The binder covered a surface of strands and loops on immunity protein 50 of a Flavobacterium polymorphic toxin system. Two loop methionines offered a nonpolar patch, accompanied by a region of mixed charge, an exposed strand edge and a tryptophan.

Target sequence: MTEKLIENYQDFGDALILNVEYKSNIDLSNNTFKSGISEVILIISCFNRLKENTREIIKIKFSDIEDFRFVKYDRMIMDTYIGKENEFYLIDFDPIISTDKNENWINKKNSNSELSIKFKNLHYEKIE

Starting sequence of the 84-residue minibinder: RERLRALIRRMEREFAGNPDLSPEFRKALFDRLYRQLDQVDAGVSDSKVLELIEYGILRFMRNYGDLVSDRTARRADELFAEFQ

Co-folded model of the target and the binder:
């Protein structure tokens, strides 16, 4: 699912985040300290690169959140870093934009990112 | 890098009087460009940064500028050519 997301929307350039939600899914009914499967949900207006940059509104649900950083992110997305670290993916909507030794564009994760999510799985769907 | 910032400032001044561009559209465009310039690693060459800025303007105008006049697009290209 992550690969399909990248194939369609790539860097999420010029996208706008419409909604951000975090759910811990802590279950109080069982008197347990352990939380359920945590989730982050993004609603994003973005452009589908495989459909001639047609504007779409998509809902992305990230599951099994290892880390989530959100510091007031109400600006346009310019680029995105995505990588895999052991069993987790990291997506960073505020990457450092750089080049490799062959002058190919590469993105690097940003320790000061204002929106980043470390997760095990994602699902997405077009909602408009 | 300072030369590229001066180019963006010159474009901003020139586009301030452009009747094809609303104040809101201009603000969104130039806020994006200044931020993009600030997020590029210091080791990236000025020629690569110029590529990124030019691509960013053209993409932004395609995505949000339904009918950008040919004159406006041509003027942006002229300003980039002067930078070289």
């Amino acid at each position: 699912m992550t690969e399909k997301l990248i194939e369609n929307y790539q860097d999420f350039g010029d996208a706008l985040i419409l909604n951000v939600e975090y759910k811990s899914n802590i279950d109080l009914s069982n008197n347990t300290f352990k939380s359920g499967i945590s989730e982050v949900i993004l609603i994003i207006s973005c452009f589908n690169r495989l459909k001639e940059n047609t504007r779409e509104i998509i809902k992305i649900k990230f599951s099994d959140i290892e880390d989530f950083r959100f510091v007031k992110y109400d600006r346009m997305i310019m680029d995105t870093y995505i990588g895999k670290e052991n069993e987790f993916y990291l997506i960073d909507f505020d990457p450092i934009i750089s080049t490799d030794k062959n002058e190919n564009w590469i993105n690097k994760k940003n320790s000061n990112s204002e929106l980043s999510i470390k997760f095990k799985n994602l699902h997405y769907e077009k909602i408009e | 890098r300072e030369r590229l910032r001066a180019l963006i400032r010159r474009m901003e001044r020139e586009f301030a009087g452009n009747p094809d561009l609303s104040p809101e559209f201009r603000k969104a465009l130039f806020d994006r460009l200044y931020r993009q310039l600030d997020q590029v690693d210091a080791g990236v060459s000025d020629s690569k940064v110029l590529e990124l800025i030019e691509y960013g303007i053209l993409r932004f105008m395609r995505n949000y500028g339904d009918l950008v006049s040919d004159r406006t697009a041509r003027r942006a290209d002229e300003l980039f050519a002067e930078f070289q």

The binder met this surface with its second and third helices and the loop between them. All structures and binding outcomes here came from computation, and none from experiment. Each design was made from the baseline, the best sequence up to that point, and compared with it.

## Design 1: positions 62 and 64

Changing Arg62 to Ala and Tyr64 to Phe in helix 3 lowered predicted affinity. Arg62 had only grazed target Asn53, whereas Tyr64 had hydrogen-bonded to the backbone of target Asp14. Phenylalanine, lacking the hydroxyl, lost that bond and contact with target Phe47. These seemed the likelier costs, although neither replacement was isolated.

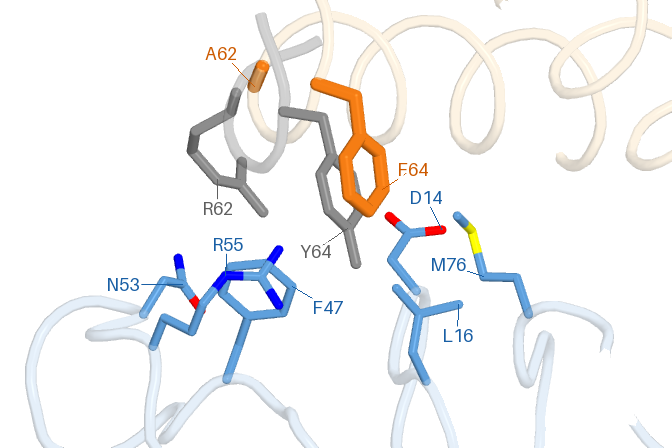
Tyr64 to Phe and Arg62 to Ala, with old side chains gray, new ones orange, and target residues including Asp14, Phe47 and Asn53 blue. In every panel, a dashed line is a polar contact in that particular model; the text goes by what most predictions agree on, which may be fewer bonds.

## Design 2: position 60

Phe60 to Trp, in helix 3, underperformed in silico. Either ring rested against target Met76. Elsewhere, binder Arg35 left target Met78 and binder Tyr64 reached target Arg55, shifts that did not clearly explain the result.

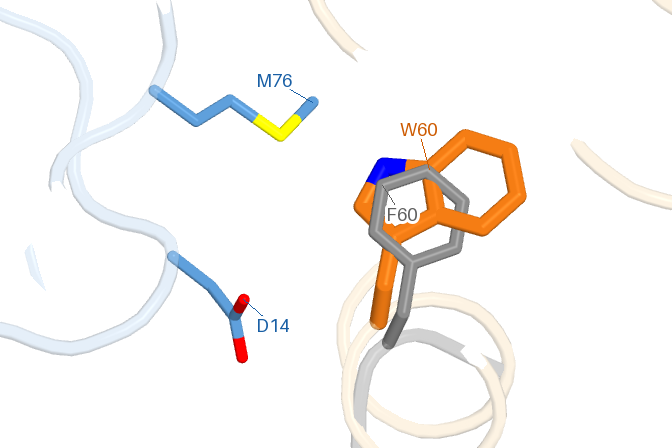
Phe60 to Trp beside target Asp14 and Met76.

## Design 3: positions 32 and 41

Arg32 to Ile in helix 2, with Asp41 to Leu in the loop, was strongly disfavored by the calculation. The original residues had formed salt bridges with target Asp14 and Lys108, respectively, and Asp41 had hydrogen-bonded to target Ser98. Nonpolar side chains could supply none of these, but the new complex was too uncertain to interpret.

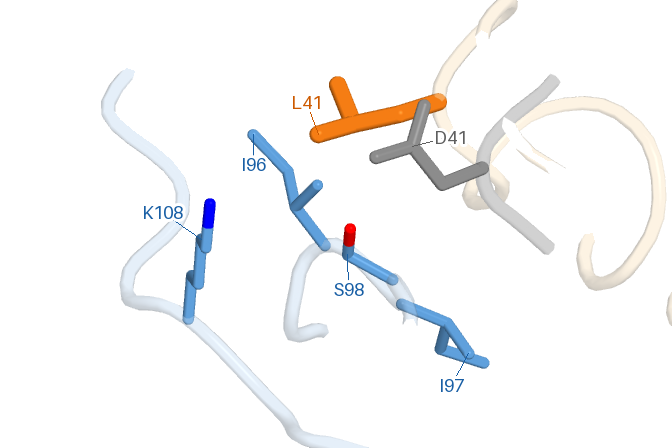
Asp41 to Leu with target Ile96, Ile97, Ser98 and Lys108.

## Design 4: position 59

Predicted affinity was lower with Arg59 to Tyr in helix 3. Salt bridges to target Asp11 and Asp14 gave way to hydrogen bonding with Asp14 alone, and binder Phe60 and Asn63 also lost contacts. The acidic pair probably suited a cation better than a neutral ring.

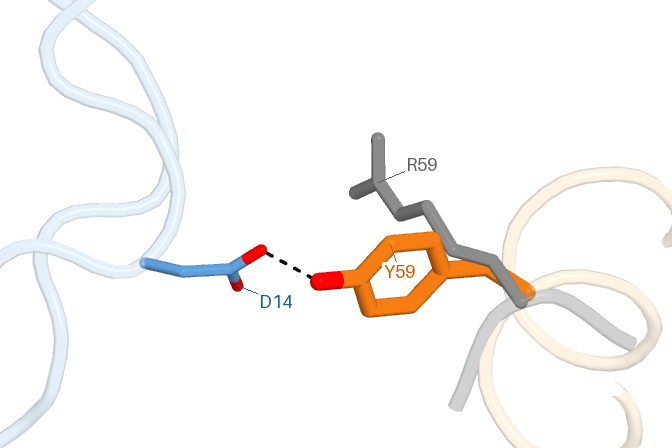
Arg59 to Tyr near target Asp14, with the old binder laid onto the new pose.

## Design 5: positions 35 and 63

Arg35 to Lys in helix 2 and Asn63 to Asp in helix 3 gave much higher predicted affinity, and both entered the baseline. Lys35 gave up target Met78 but formed salt bridges with target Asp94 and Glu114. Asp63 traded a hydrogen bond to target Asp14 for a salt bridge with target Arg49, despite Asp14's nearby negative charge. Binder Phe25, Ala28 and Leu29 also engaged target Met76. Better charge pairing plausibly helped, though the two contributions could not be separated.

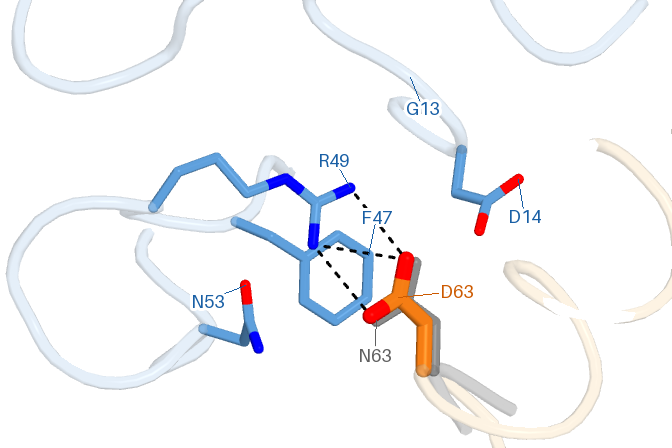
Asn63 to Asp among target Asp14, Phe47 and Arg49.

## Design 6: position 36

The calculation disfavored Gln36 to Tyr in helix 2. Both residues touched target Met78 and Ile97, but with tyrosine, binder Ala28 and Leu29 lost target Met76. The bulkier ring may have disturbed the seating of the helix.

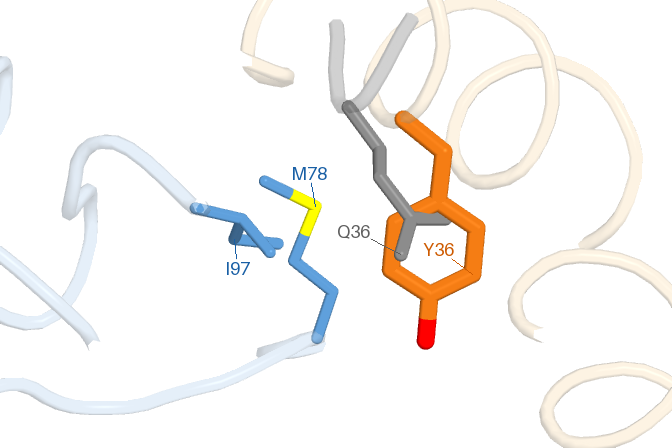
Gln36 to Tyr beside target Met78 and Ile97.

## Design 7: positions 60 and 64

Together, Phe60 to Leu and Tyr64 to Ala greatly underperformed in silico. Leucine still reached target Met76, but alanine kept neither tyrosine's hydrogen bond to target Asp14 nor its packing against target Phe47, Arg55 and Met76. Helix 2 also lost Met76 contacts. Reduced aromatic coverage was a plausible cause.

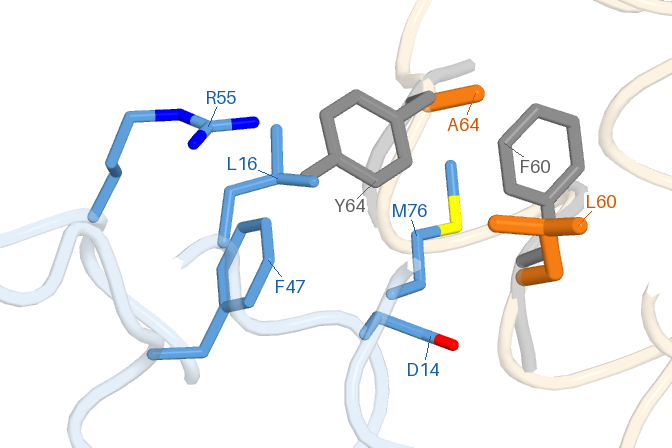
Tyr64 to Ala and Phe60 to Leu near target Asp14, Phe47 and Met76.

## Design 8: positions 29 and 63

With Leu29 to Phe in helix 2 and Asp63 to Ile, predicted affinity was far lower. Phe29 did not keep leucine's hold on target Met76. Ile63 touched target Asp14 and Met76 but could not pair with target Arg49. Either loss might have mattered.

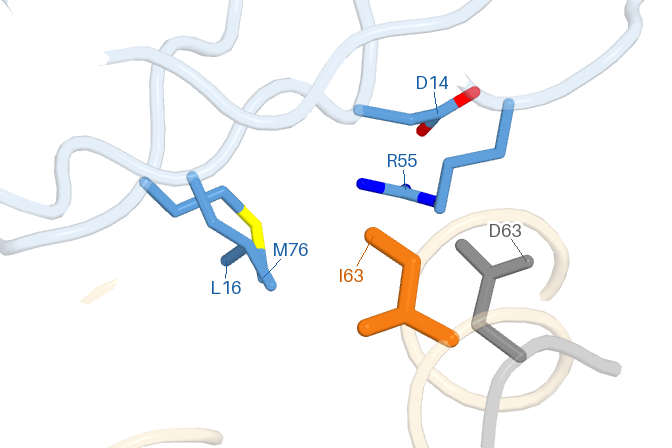
Asp63 to Ile near target Asp14 and Met76, with the old binder superimposed on the new pose.

## Design 9: position 59

Arg59 to Glu was heavily disfavored by the calculation. The salt bridges to target Asp11 and Asp14 disappeared, as did a hydrogen bond to the backbone of target Met78. Glutamate scarcely reached Asp14, consistent with repulsion between acids.

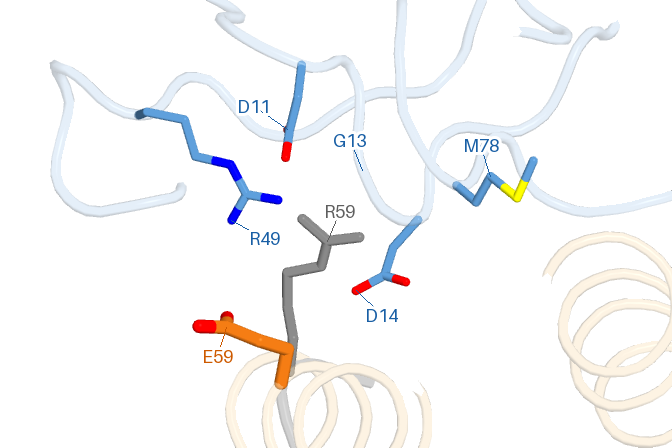
Arg59 to Glu with target Asp11, Asp14, Arg49 and Met78.

## Design 10: positions 35 and 60

Combining Lys35 to Asn with Phe60 to Tyr lowered predicted affinity. Neutral Asn35 touched target Met78 but forfeited the salt bridges to target Asp94 and Glu114. Tyr60 stayed against target Met76, while its backbone no longer hydrogen-bonded to target Asp14. The cost could have come from either site.

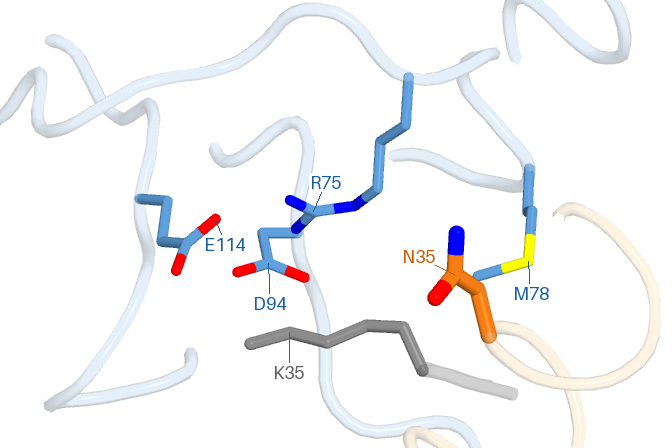
Lys35 to Asn among target Arg75, Met78, Asp94 and Glu114.

## Design 11: position 39

Gln39 to Asn, near the end of helix 2, outperformed the baseline in silico and was carried forward. Asparagine kept the hydrogen bonds to target Asp94 and Ile97, added one to the backbone of target Pro95, and touched target Ile96. The shorter amide apparently fitted this strand edge better, although binder Lys35 lost its salt bridge to target Glu114.

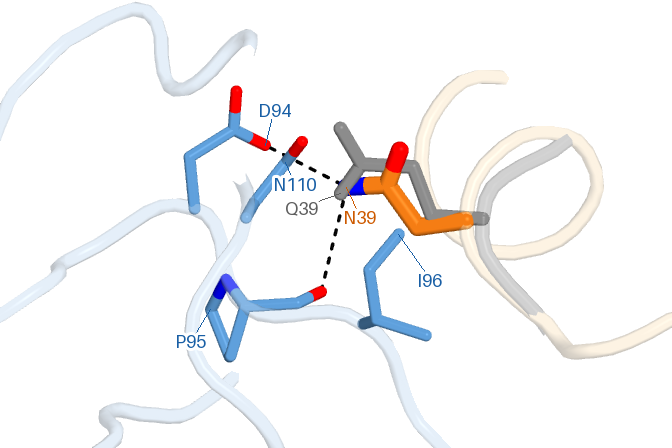
Gln39 to Asn beside target Asp94, Pro95 and Ile96.

## Design 12: position 63

Predicted affinity was much lower for Asp63 to Phe. The ring preserved packing against target Asp14 and Phe47 and reached target Asn53, but the salt bridge to target Arg49 vanished. This single replacement suggested that charge mattered more here than nonpolar bulk.

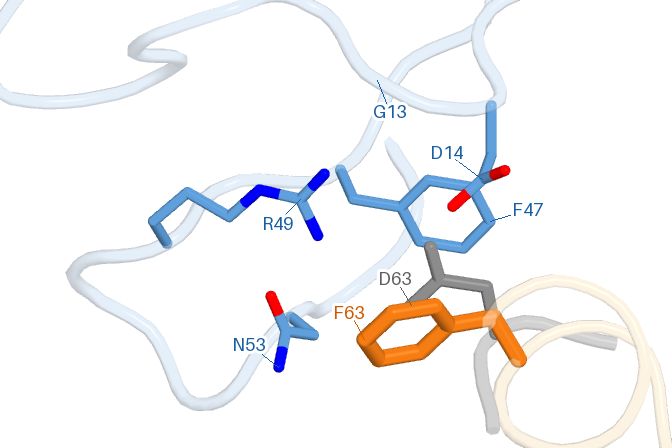
Asp63 to Phe with target Asp14, Phe47, Arg49 and Asn53.

## Design 13: positions 32 and 56

The calculation strongly disfavored Arg32 to Glu combined with Gly56 to Phe in helix 3. Position 32 switched its salt bridge from target Asp14 to target Arg75, and Phe56 lay against target Met78, which glycine had hardly reached. Binder Tyr55 lost Met78, perhaps through crowding, but the cause remained unresolved.

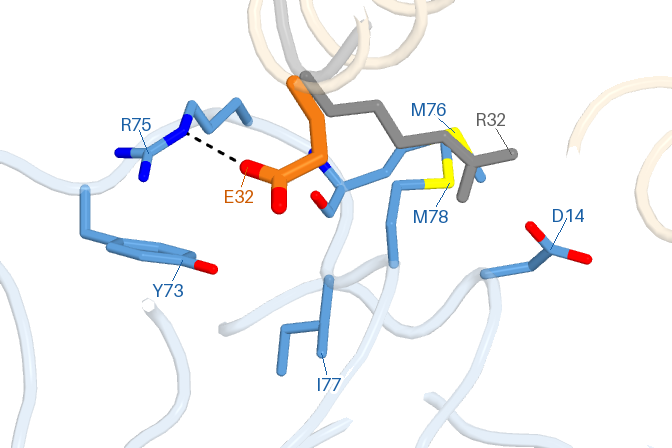
Arg32 to Glu near target Asp14, Arg75 and Met78.

## Design 14: position 32

Arg32 to Gly gave higher predicted affinity and joined the baseline. Glycine surrendered the salt bridge to target Asp14 and a hydrogen bond to the backbone of target Ile77, and only brushed the methionine loop. However, binder Phe25, Asp31 and Leu33 gained contacts with target Leu16, Arg75 and Met78, respectively. Removing the long side chain may have let this part of helix 2 settle closer, outweighing further losses at binder Asn39 and Leu52.

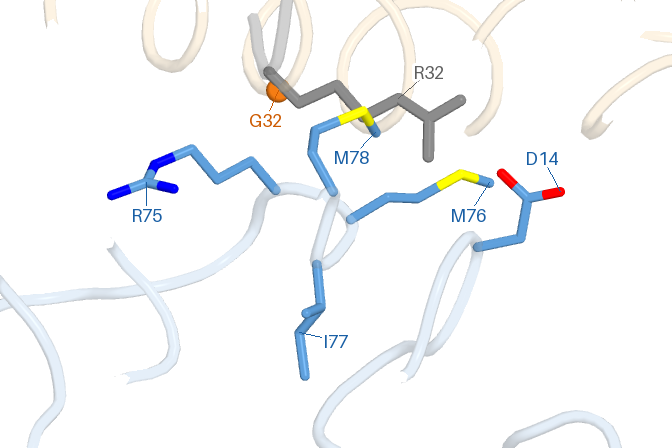
Arg32 to Gly beside target Asp14, Arg75, Met76 and Met78.

## Design 15: position 60

Phe60 to Arg underperformed in silico by a wide margin. Arginine gained a salt bridge to target Asp14 and touched target Met78, but lost target Met76 and the backbone hydrogen bond to Asp14. The ion pair seemingly could not substitute for a well-fitted nonpolar ring.

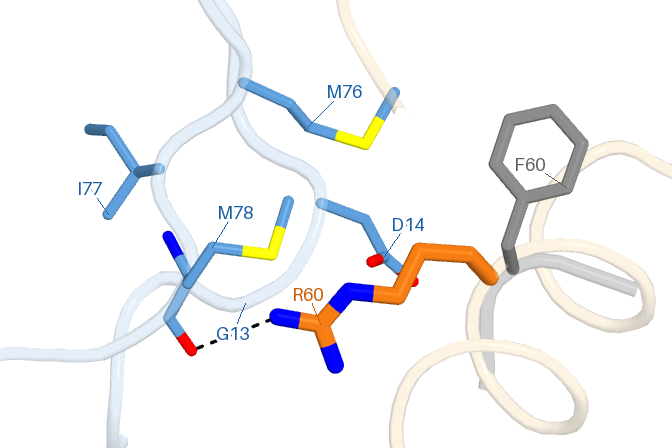
Phe60 to Arg with target Asp14, Met76 and Met78.

## Design 16: position 48

Lys48 to Arg, in helix 3, left predicted affinity essentially unchanged and was not retained. Both cations hydrogen-bonded to the backbone of target Glu103 and lay against target Trp105, apparently filling the same role.

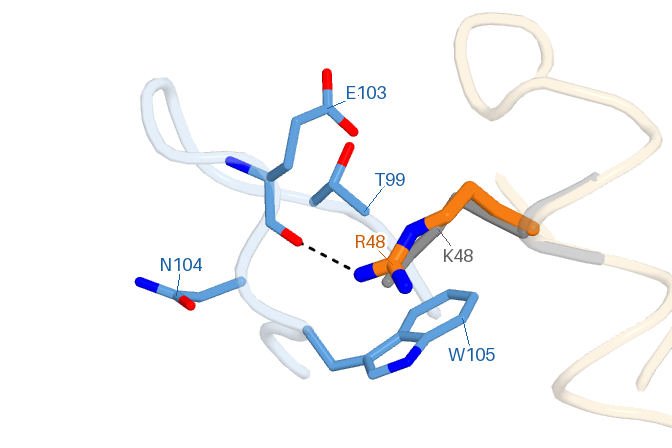
Lys48 to Arg near target Thr99, Glu103 and Trp105.

## Design 17: position 33

The calculation was about neutral toward Leu33 to His in helix 2, so leucine stayed. Histidine preserved the contact with target Met78, suggesting some tolerance for polarity here.

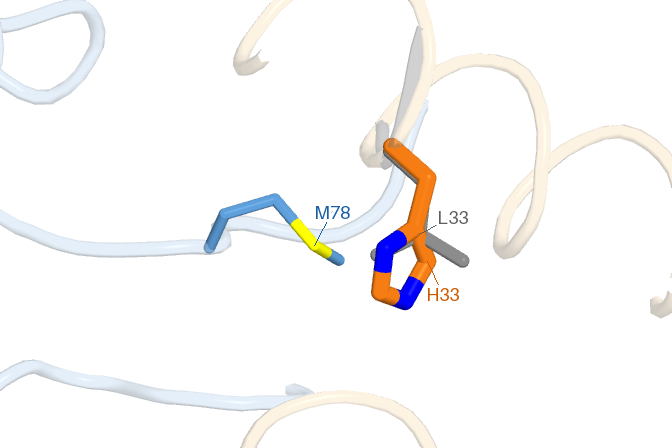
Leu33 to His beside target Met78.

## Design 18: position 25

Phe25 to Thr, in helix 2, roughly matched the baseline in silico and was not adopted. The smaller threonine lost target Leu16 and only skimmed target Met76, so the ring's packing against them probably contributed little.

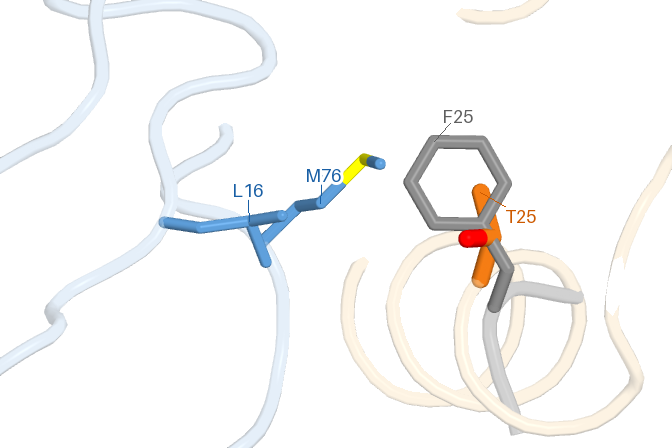
Phe25 to Thr with target Leu16 and Met76.

## What the predictions favored

Design 14 was the best overall, with far higher predicted affinity than the start. It carried Arg32 to Gly, Arg35 to Lys, Gln39 to Asn and Asn63 to Asp.

Final sequence: RERLRALIRRMEREFAGNPDLSPEFRKALFDGLYKQLDNVDAGVSDSKVLELIEYGILRFMRDYGDLVSDRTARRADELFAEFQ

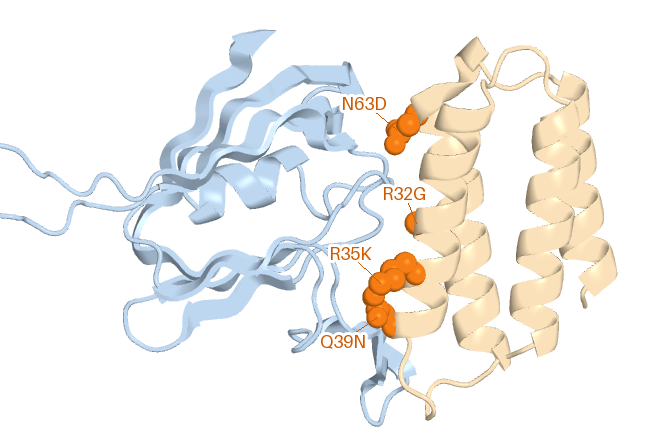
The final complex, with the target pale blue, the binder pale orange and side chains differing from the start as orange spheres.

On helix 3, the predictions favored locally matched charges: Arg59 facing target Asp11 and Asp14, and Asp63 facing target Arg49. Beside them, binder Phe60 and Tyr64 covered target Met76, and every design that altered either was disfavored. On helix 2, they favored glycine at 32 against the methionine loop, a short amide at 39 by the strand edge and, on evidence from paired replacements only, lysine at 35 near target Asp94. Binder Asp41 paired with target Lys108 but was never varied alone, while positions 25, 33 and 48 each tolerated the one alternative tried.

The choices to avoid, by the same predictions, were losing the positive charge at 59, placing nonpolar residues at 63, putting a cation at 60, and adding aromatic bulk at 36 or 60.